# Reading a minibinder's interface with an Actinoplanes RICIN domain protein

The target is a RICIN domain-containing protein from Actinoplanes, possibly a single domain of it: MKRTTTTLLVLFTMGIVVSASPAGAQAGTTTGRGESVSEGSLRSLASSFRIRNNWSKLYLQNSGSISNGVDVSQHPRNTNGYQEFQEVVDGQYRTFMHVRSGLNLGINRGNTLPGAKAILANGSGAFNQDWLVVPRSGSIVELRNRGSGLCLGIYDASTAAGAVAGQFACTGGLNQGWQKIYVV

The starting binder has 67 residues: QPESPAEAQARIMVEALMATLLSGFGPEDAATIRRIVSSSSSYIEALERLKAFLRDQGLLDDDDDDQ

Modelled complex:
């Protein structure tokens, strides 16, 4: 499996989301070198967003630390900087990088069973850190883990602050629906 | 004639936003988002219209920059 430099001109395949990319065929890593030639107060080159659960209306963040392996849990919106993610494209999959820690949203130990916890982990290229973003209606999506095919949700469909995220059989339920709330 | 710094910044922001924006919407909203960009006369205008679209749907992070 070799990464392939993707020509930038194909970044937006939006109009062709219908086509079946070869499963597992993957082009592209990127070498993130900005051509930061224009001076001034230019902002970050990557958009960030919070990830809100459609049932609880709470936001994903690190559970307490920013160490590799920390649990991901839901909390009320806050300004402590722990609720922002960036999306990195990997073919039809997305990696969600937690901005404050630089860690990726994944499933503990690459577990493929329902009930495995979601964590923030060092980037590894492993499938458990790749997510398929599946639109439902409007701005609601489900997040399907590439490694397991299971959907991100909150344990017990809890609406409590601090409730932990994990992967579960996809039900179409509100607890497994998510919205990106953009920071622009 | 060179792009102004403000237009360049807006272009970078629109491109970064579009890269992550369309995957989160169904086809009708995706078409609207693309139309906003293609029908704008500048990147500054496109950015403001995209922000308005997101704000109207409650998808802009409690942004009060326009207060």
């Amino acid at each position: 499996m070799k990464r392939t430099t993707t020509t930038l001109l194909v970044l937006f395949t939006m109009g062709i989301v219908v086509s079946a990319s070869p499963a597992g065929a993957q082009a592209g890593t990127t070498t993130g070198r900005g051509e930061s030639v224009s001076e001034g107060s230019l902002r970050s080159l990557a958009s960030s967003f919070r990830i809100r659960n459609n049932w609880s209306k709470l936001y994903l963040q690190n559970s307490g630390s920013i160490s590799n392996g920390v649990d991901v849990s839901q909390h009320p919106r806050n300004t402590n900087g722990y609720q922002e993610f960036q999306e990195v494209v990997d073919g039809q999959y997305r990696t969600f990088m937690h901005v404050r820690s630089g860690l990726n949203l994944g499933i503990n130990r690459g577990n493929t069973l329902p009930g495995a916890k979601a964590i923030l982990a060092n980037g590894s290229g492993a499938f458990n850190q790749d997510w398929l973003v599946v639109p439902r209606s409007g701005s609601i999506v489900e997040l399907r883990n590439r490694g397991s095919g299971l959907c991100l949700g909150i344990y017990d469909a809890s609406t409590a602050a601090g409730a932990v995220a994990g992967q579960f059989a996809c039900t179409g339920g509100l607890n497994q629906g998510w919205q990106k709330i953009y920071v622009v | 004639q060179p792009e102004s710094p403000a237009e360049a910044q807006a272009r970078i922001m629109v491109e970064a936003l579009m890269a992550t924006l369309l995957s989160g919407f169904g086809p009708e909203d995706a078409a609207t988002i693309r139309r906003i960009v293609s029908s704008s006369s500048s990147y500054i205008e496109a950015l403001e219209r995209l922000k308005a679209f997101l704000r109207d749907q409650g998808l802009l992070d409690d942004d009060d920059d326009d207060q």

The binder's first helix lies against target Ala46, Ser47, Glu87, Lys180, Tyr182 and Val184. Its third helix and the following loop also meet the target's C-terminal end, and the loop reaches target Arg50 and Arg77.

All structures and outcomes here come from computer models evaluated at the interface, and none is measured. Every substitution is made in the binder, starting from the running best.

## The first helix and the loops

What happens with alanine 6 to glutamate together with aspartate 62 to proline?

Prediction: The modelled interaction gets stronger, and this design becomes the running best. Neither original residue holds a steady contact, nor does Glu6. Pro62 rests against target Arg77 and hydrogen-bonds to it through the backbone. Its ring may steady the loop, but the pose shifts and this trial cannot separate the substitutions.

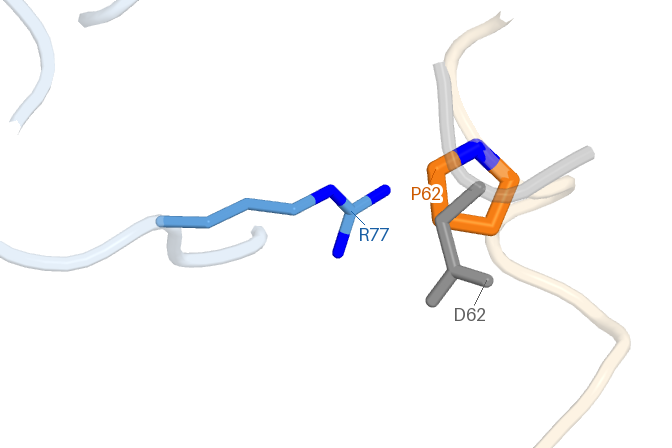
Aspartate 62 to proline beside target Arg77, with the old side chain gray, the new one orange and target residues blue. The close-ups each come from a single predicted structure, whose polar contacts are dashed; the description keeps to bonds found in a majority of the models.

How does leucine 60 to phenylalanine fare?

Prediction: The binder is far less likely to bind, by the model, and the running best stands. Leu60 sits against target Val184, whereas with phenylalanine no reliable placement emerges. The rigid ring may fit poorly, though there are no dependable contacts to confirm it.

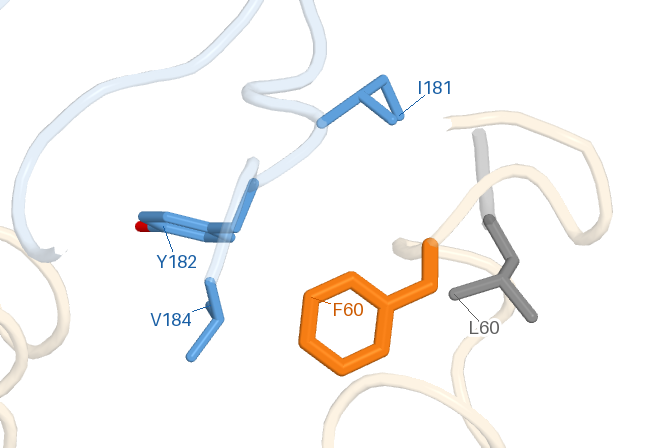
Leucine 60 to phenylalanine, with target Ile181, Tyr182 and Val184.

What about methionine 13 to tyrosine with threonine 20 to aspartate?

Prediction: The pair is computed to be strongly unfavorable and is dropped. Tyr13 loses methionine's contact with target Val184. Thr20 hydrogen-bonds to target Glu87 and Lys180; Asp20 forms a salt bridge with the lysine and a hydrogen bond to target Ser47, but puts negative charge beside the glutamate. Repulsion, lost packing or both could be responsible.

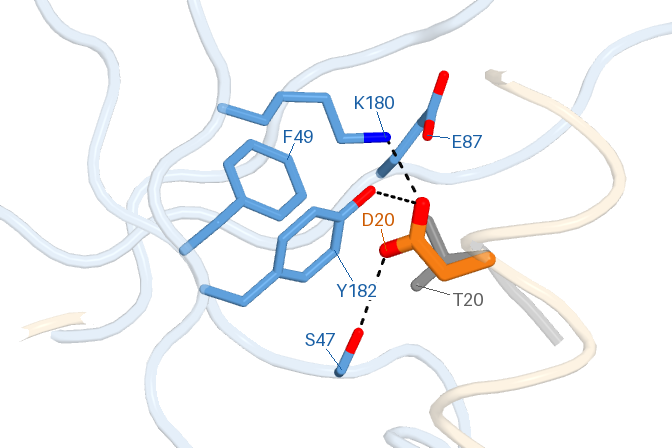
Threonine 20 to aspartate near target Glu87 and Lys180, with the old binder laid onto the new pose.

What does phenylalanine 25 to isoleucine do?

Prediction: The modelled interaction weakens, so Phe25 stays. Its ring lies against target Ser139 and Tyr182, while isoleucine finds no lasting partner, perhaps for lack of reach. As the binder moves, its Ser23 also loses a hydrogen bond to target Lys180.

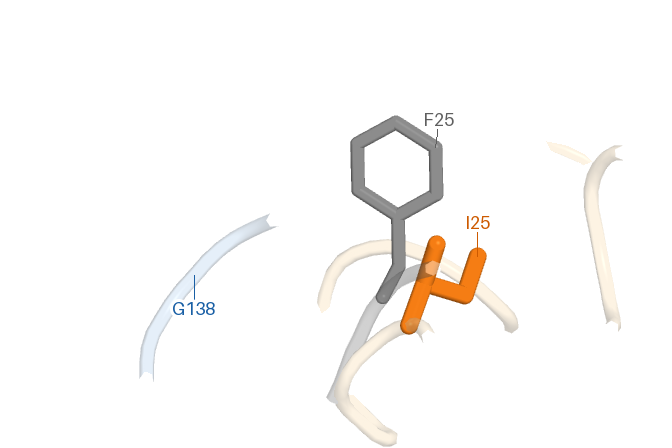
Phenylalanine 25 to isoleucine near target Gly138, with the old binder laid onto the new pose.

## Around target Val184

Suppose we change leucine 60 to alanine?

Prediction: Binding becomes much less likely, by the model, and leucine is kept. Alanine only grazes target Ile181, Tyr182 and Val184, and binder Met13 and Leu17 also come away from Val184. Taken with the phenylalanine trial, this suggests that size and shape matter here beyond hydrophobicity alone.

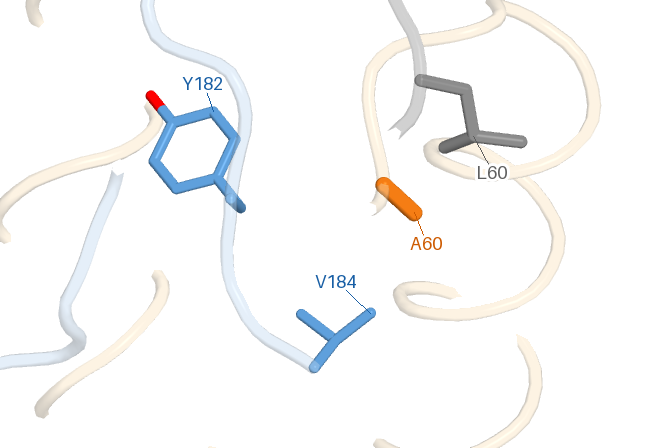
Leucine 60 to alanine, with target Tyr182 and Val184.

And lysine 51 to valine, in the third helix?

Prediction: This is computed to be unfavorable and is set aside. Both side chains touch target Val184, but the pose changes and binder Met13, Ala16 and Leu17 lose packing. Lysine's long, flexible chain or its charge may help position the binder.

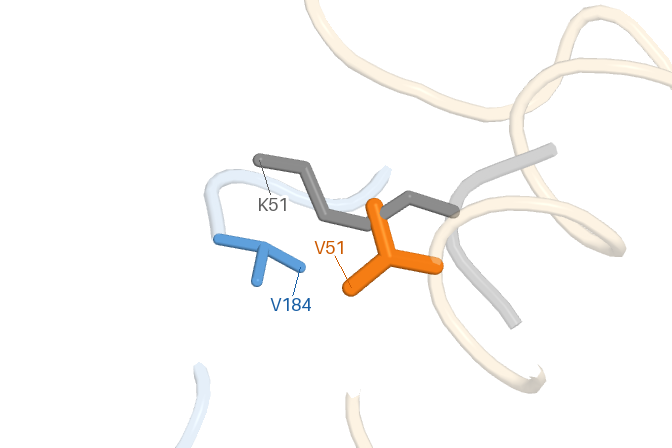
Lysine 51 to valine beside target Val184.

## Along the first helix and the loops

What follows from glycine 26 to glutamine?

Prediction: The modelled interaction is about unchanged, and the running best keeps glycine. Where glycine merely brushes target Pro135 and Gly138, glutamine leans on Pro135 and hydrogen-bonds to the backbone of Pro135 and Arg136. Binder Thr20 and Leu21 lose contacts with target Tyr182, which may cancel the gain.

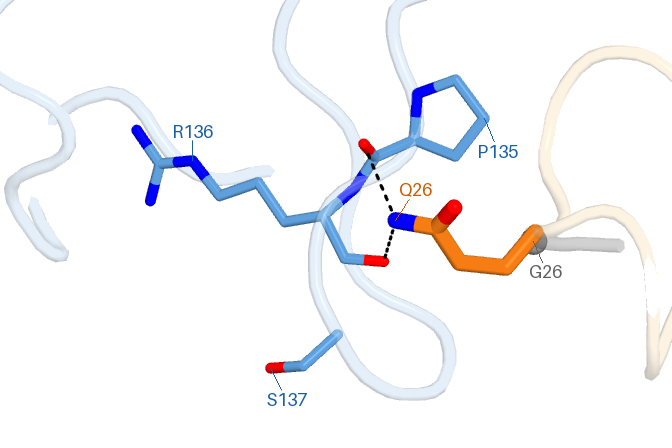
Glycine 26 to glutamine, with target Pro135, Arg136 and Ser137.

How do leucine 17 to isoleucine and phenylalanine 25 to leucine fare together?

Prediction: The modelled interaction gets much weaker, and neither is kept. Ile17 still meets target Val184 but loses leucine's contacts with target Tyr182 and Ser47. Leu25, like isoleucine there, makes no steady contact. Both substitutions give up packing against Tyr182, so either could contribute.

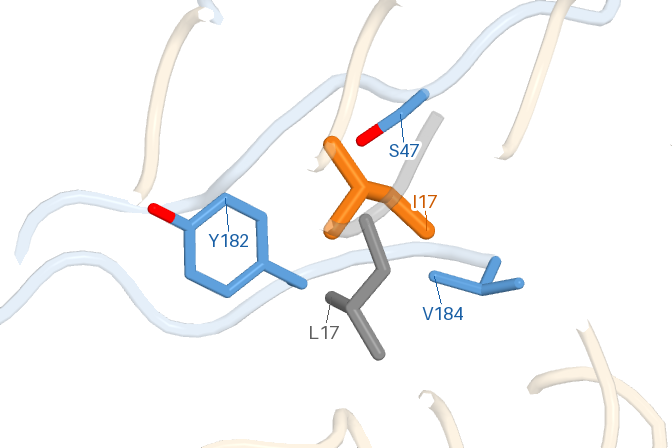
Leucine 17 to isoleucine, with target Ser47, Tyr182 and Val184.

What comes of alanine 16 to serine?

Prediction: The substitution is computed to be roughly neutral and is not adopted. Serine keeps alanine's contact with target Ala46 and hydrogen-bonds to the side chain and backbone of target Ser47. Binder Leu21 and Phe25 lose contacts with target Tyr182, again a possible trade.

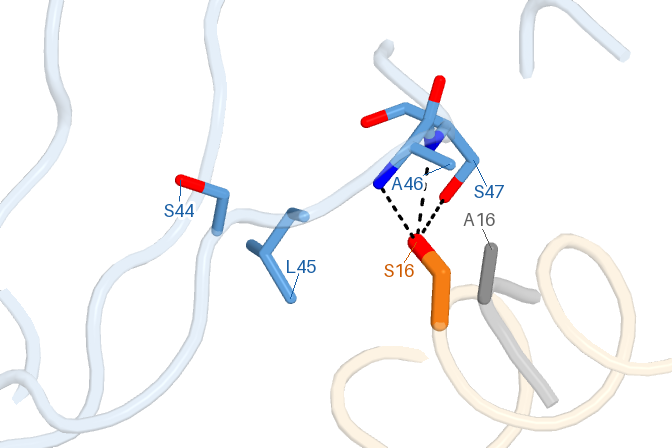
Alanine 16 to serine, with target Ala46 and Ser47.

What if we combine alanine 16 to leucine with leucine 60 to glutamine?

Prediction: The binder is less likely to bind, by the model, so both are discarded. Leu16 only skims target Ser47, losing alanine's backbone hydrogen bond there and its contact with target Ala46. Gln60 exchanges packing against target Val184 for a hydrogen bond to its backbone. The result fits a preference for Leu60 without isolating it.

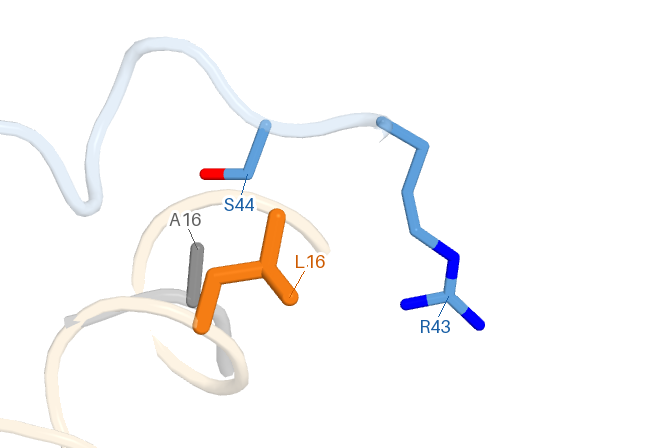
Alanine 16 to leucine near target Arg43 and Ser44, with the old binder laid onto the new pose.

Where does proline 62 to alanine leave us?

Prediction: The modelled interaction holds about level, and Pro62 remains. Alanine hardly reaches target Arg77, giving up proline's packing and backbone hydrogen bond at little apparent cost. Those contacts therefore seem an unlikely explanation for the first trial's gain.

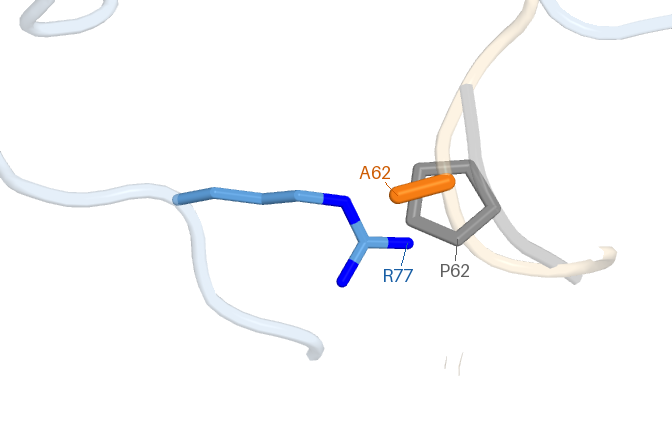
Proline 62 to alanine beside target Arg77.

What is the effect of serine 23 to arginine?

Prediction: The binder is more likely to bind, by the model, and Arg23 joins the running best. Serine's hydrogen bonds to target Glu87 and Lys180 give way to packing against target Val89, despite the like charge of target Arg94 nearby. The binder resettles: its Gln9 and Ile12 gain contact with target Leu42, while its Met13 leaves target Val184. The benefit may come from this new seating as much as from arginine itself.

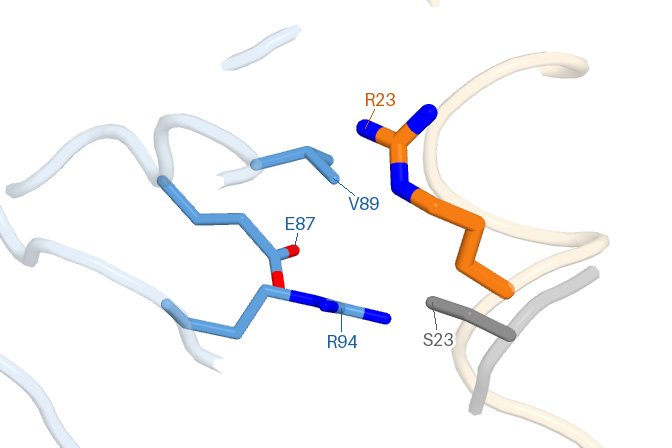
Serine 23 to arginine near target Glu87, Val89 and Arg94, with the old binder laid onto the new pose.

## The third helix and its neighbors

How does the model respond to leucine 54 to methionine?

Prediction: The interaction is computed to be weaker, so Leu54 stays. Methionine keeps leucine's contact with target Tyr182 and adds target Val184. However, binder Leu21 leaves Tyr182 and binder Leu59 leaves target Ser139, suggesting that the longer chain disturbs neighboring packing.

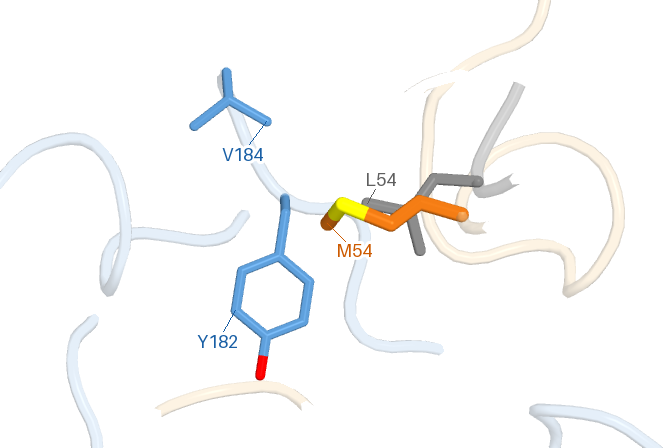
Leucine 54 to methionine, with target Tyr182 and Val184.

What about alanine 16 to serine, now with leucine 47 to lysine?

Prediction: The combination is computed to be highly unfavorable and goes no further. Position 16 moves from target Arg43 to target Ala46 and Ser47, while Lys47 presses against target Val184, which leucine only grazes. Binder Gln9 and Ile12 lose contacts along the target helix. Placing a charge at a hydrophobic position may be costly, but serine's earlier neutral result comes from a different pose, so neither substitution is cleared.

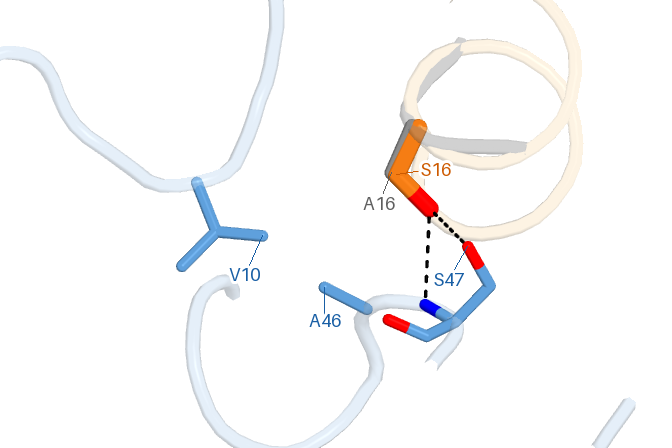
Alanine 16 to serine near target Ala46 and Ser47, with the old binder laid onto the new pose.

What happens on changing lysine 51 to leucine?

Prediction: The modelled interaction weakens sharply, and lysine is retained. Leucine keeps the contact with target Val184 and adds target Met14, but binder Leu17 comes off Val184 and binder Arg23 off target Val89. As with valine, a shorter, uncharged side chain seems to unsettle the arrangement.

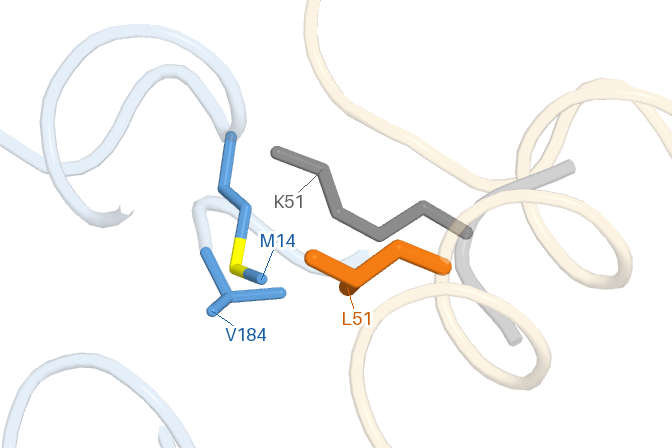
Lysine 51 to leucine, with target Met14 and Val184.

## The edges of the site

How do phenylalanine 25 to tyrosine and aspartate 66 to glycine turn out?

Prediction: Together they make binding less likely, by the model, and are left behind. Either ring at position 25 only brushes target Tyr182, and position 66 has no steady partner before or after. The pose shifts, but the contacts do not explain the decline.

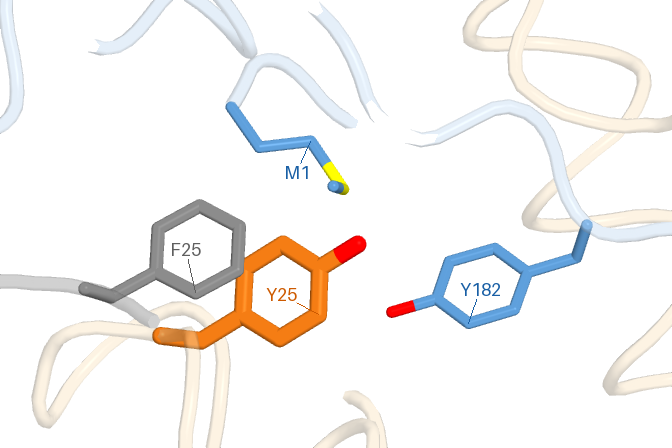
Phenylalanine 25 to tyrosine, with target Met1 and Tyr182.

What does glutamate 6 to aspartate do?

Prediction: The computed effect is negligible, so Glu6 stays. Neither acid contacts the target steadily, consistent with a position where side-chain length matters little.

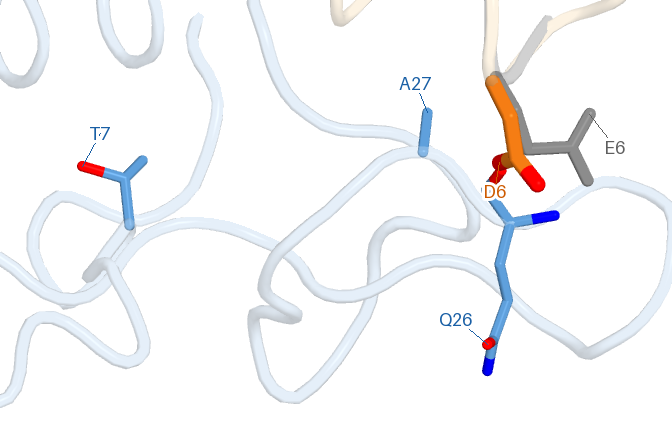
Glutamate 6 to aspartate, with target Thr7, Gln26 and Ala27.

And glycine 24 to serine?

Prediction: This is computed to be favorable and becomes the running best. Glycine has no steady contact, whereas serine hydrogen-bonds to target Lys180 and Tyr182. Its small hydroxyl plausibly supplies the kind of partner that Lys180 loses when Ser23 is replaced.

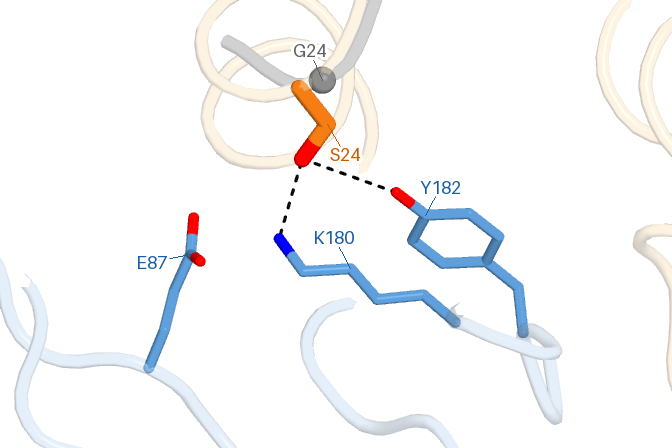
Glycine 24 to serine, with target Glu87, Lys180 and Tyr182.

## What this target wants

The best design overall carries Glu6, Arg23, Ser24 and Pro62, and is far more likely to bind than the start, by the model: QPESPEEAQARIMVEALMATLLRSFGPEDAATIRRIVSSSSSYIEALERLKAFLRDQGLLDPDDDDQ

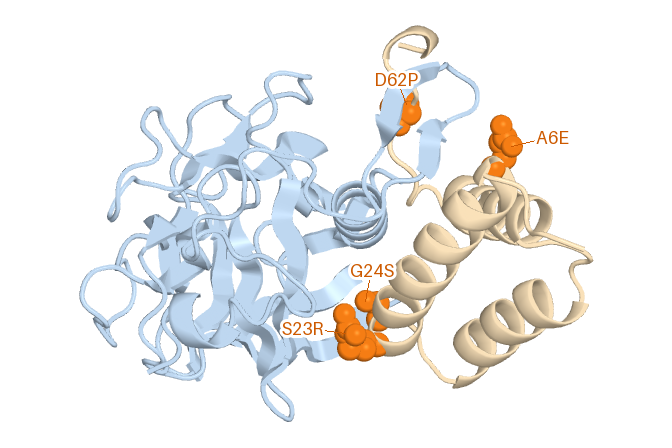
The final complex, with the target pale blue, the binder pale orange and side chains that differ from the start as orange spheres.

The predictions favor close packing around target Tyr182 and Val184, supplied by binder Leu17, Thr20, Leu21, Lys51 and Leu54. On one side, binder Gln9, Ile12, Met13 and Ala16 line the target helix around Leu42 and Arg43. On the other, binder Leu59 and Asp61 hydrogen-bond to Tyr182's backbone, and Asp61 forms salt bridges with target Arg50 and Arg77. Several of these positions are never varied, so their roles are inferred from the structure.

The models also favor serine's small hydroxyl at binder position 24, and arginine at 23, which in the final pose lies against target Val89 and forms a salt bridge with target Glu87. Positions 6 and 62 tolerate the alternatives tried.

The predictions argue against replacing binder Phe25, Leu54 or Leu60, even though Phe25 and Leu60 are not among the final pose's main contacts, and against exchanging Lys51 for a shorter hydrophobic residue. An acid facing target Glu87 is suspect, though never tested alone. Above all, they favor judging each new contact by what the rest of the interface gives up for it.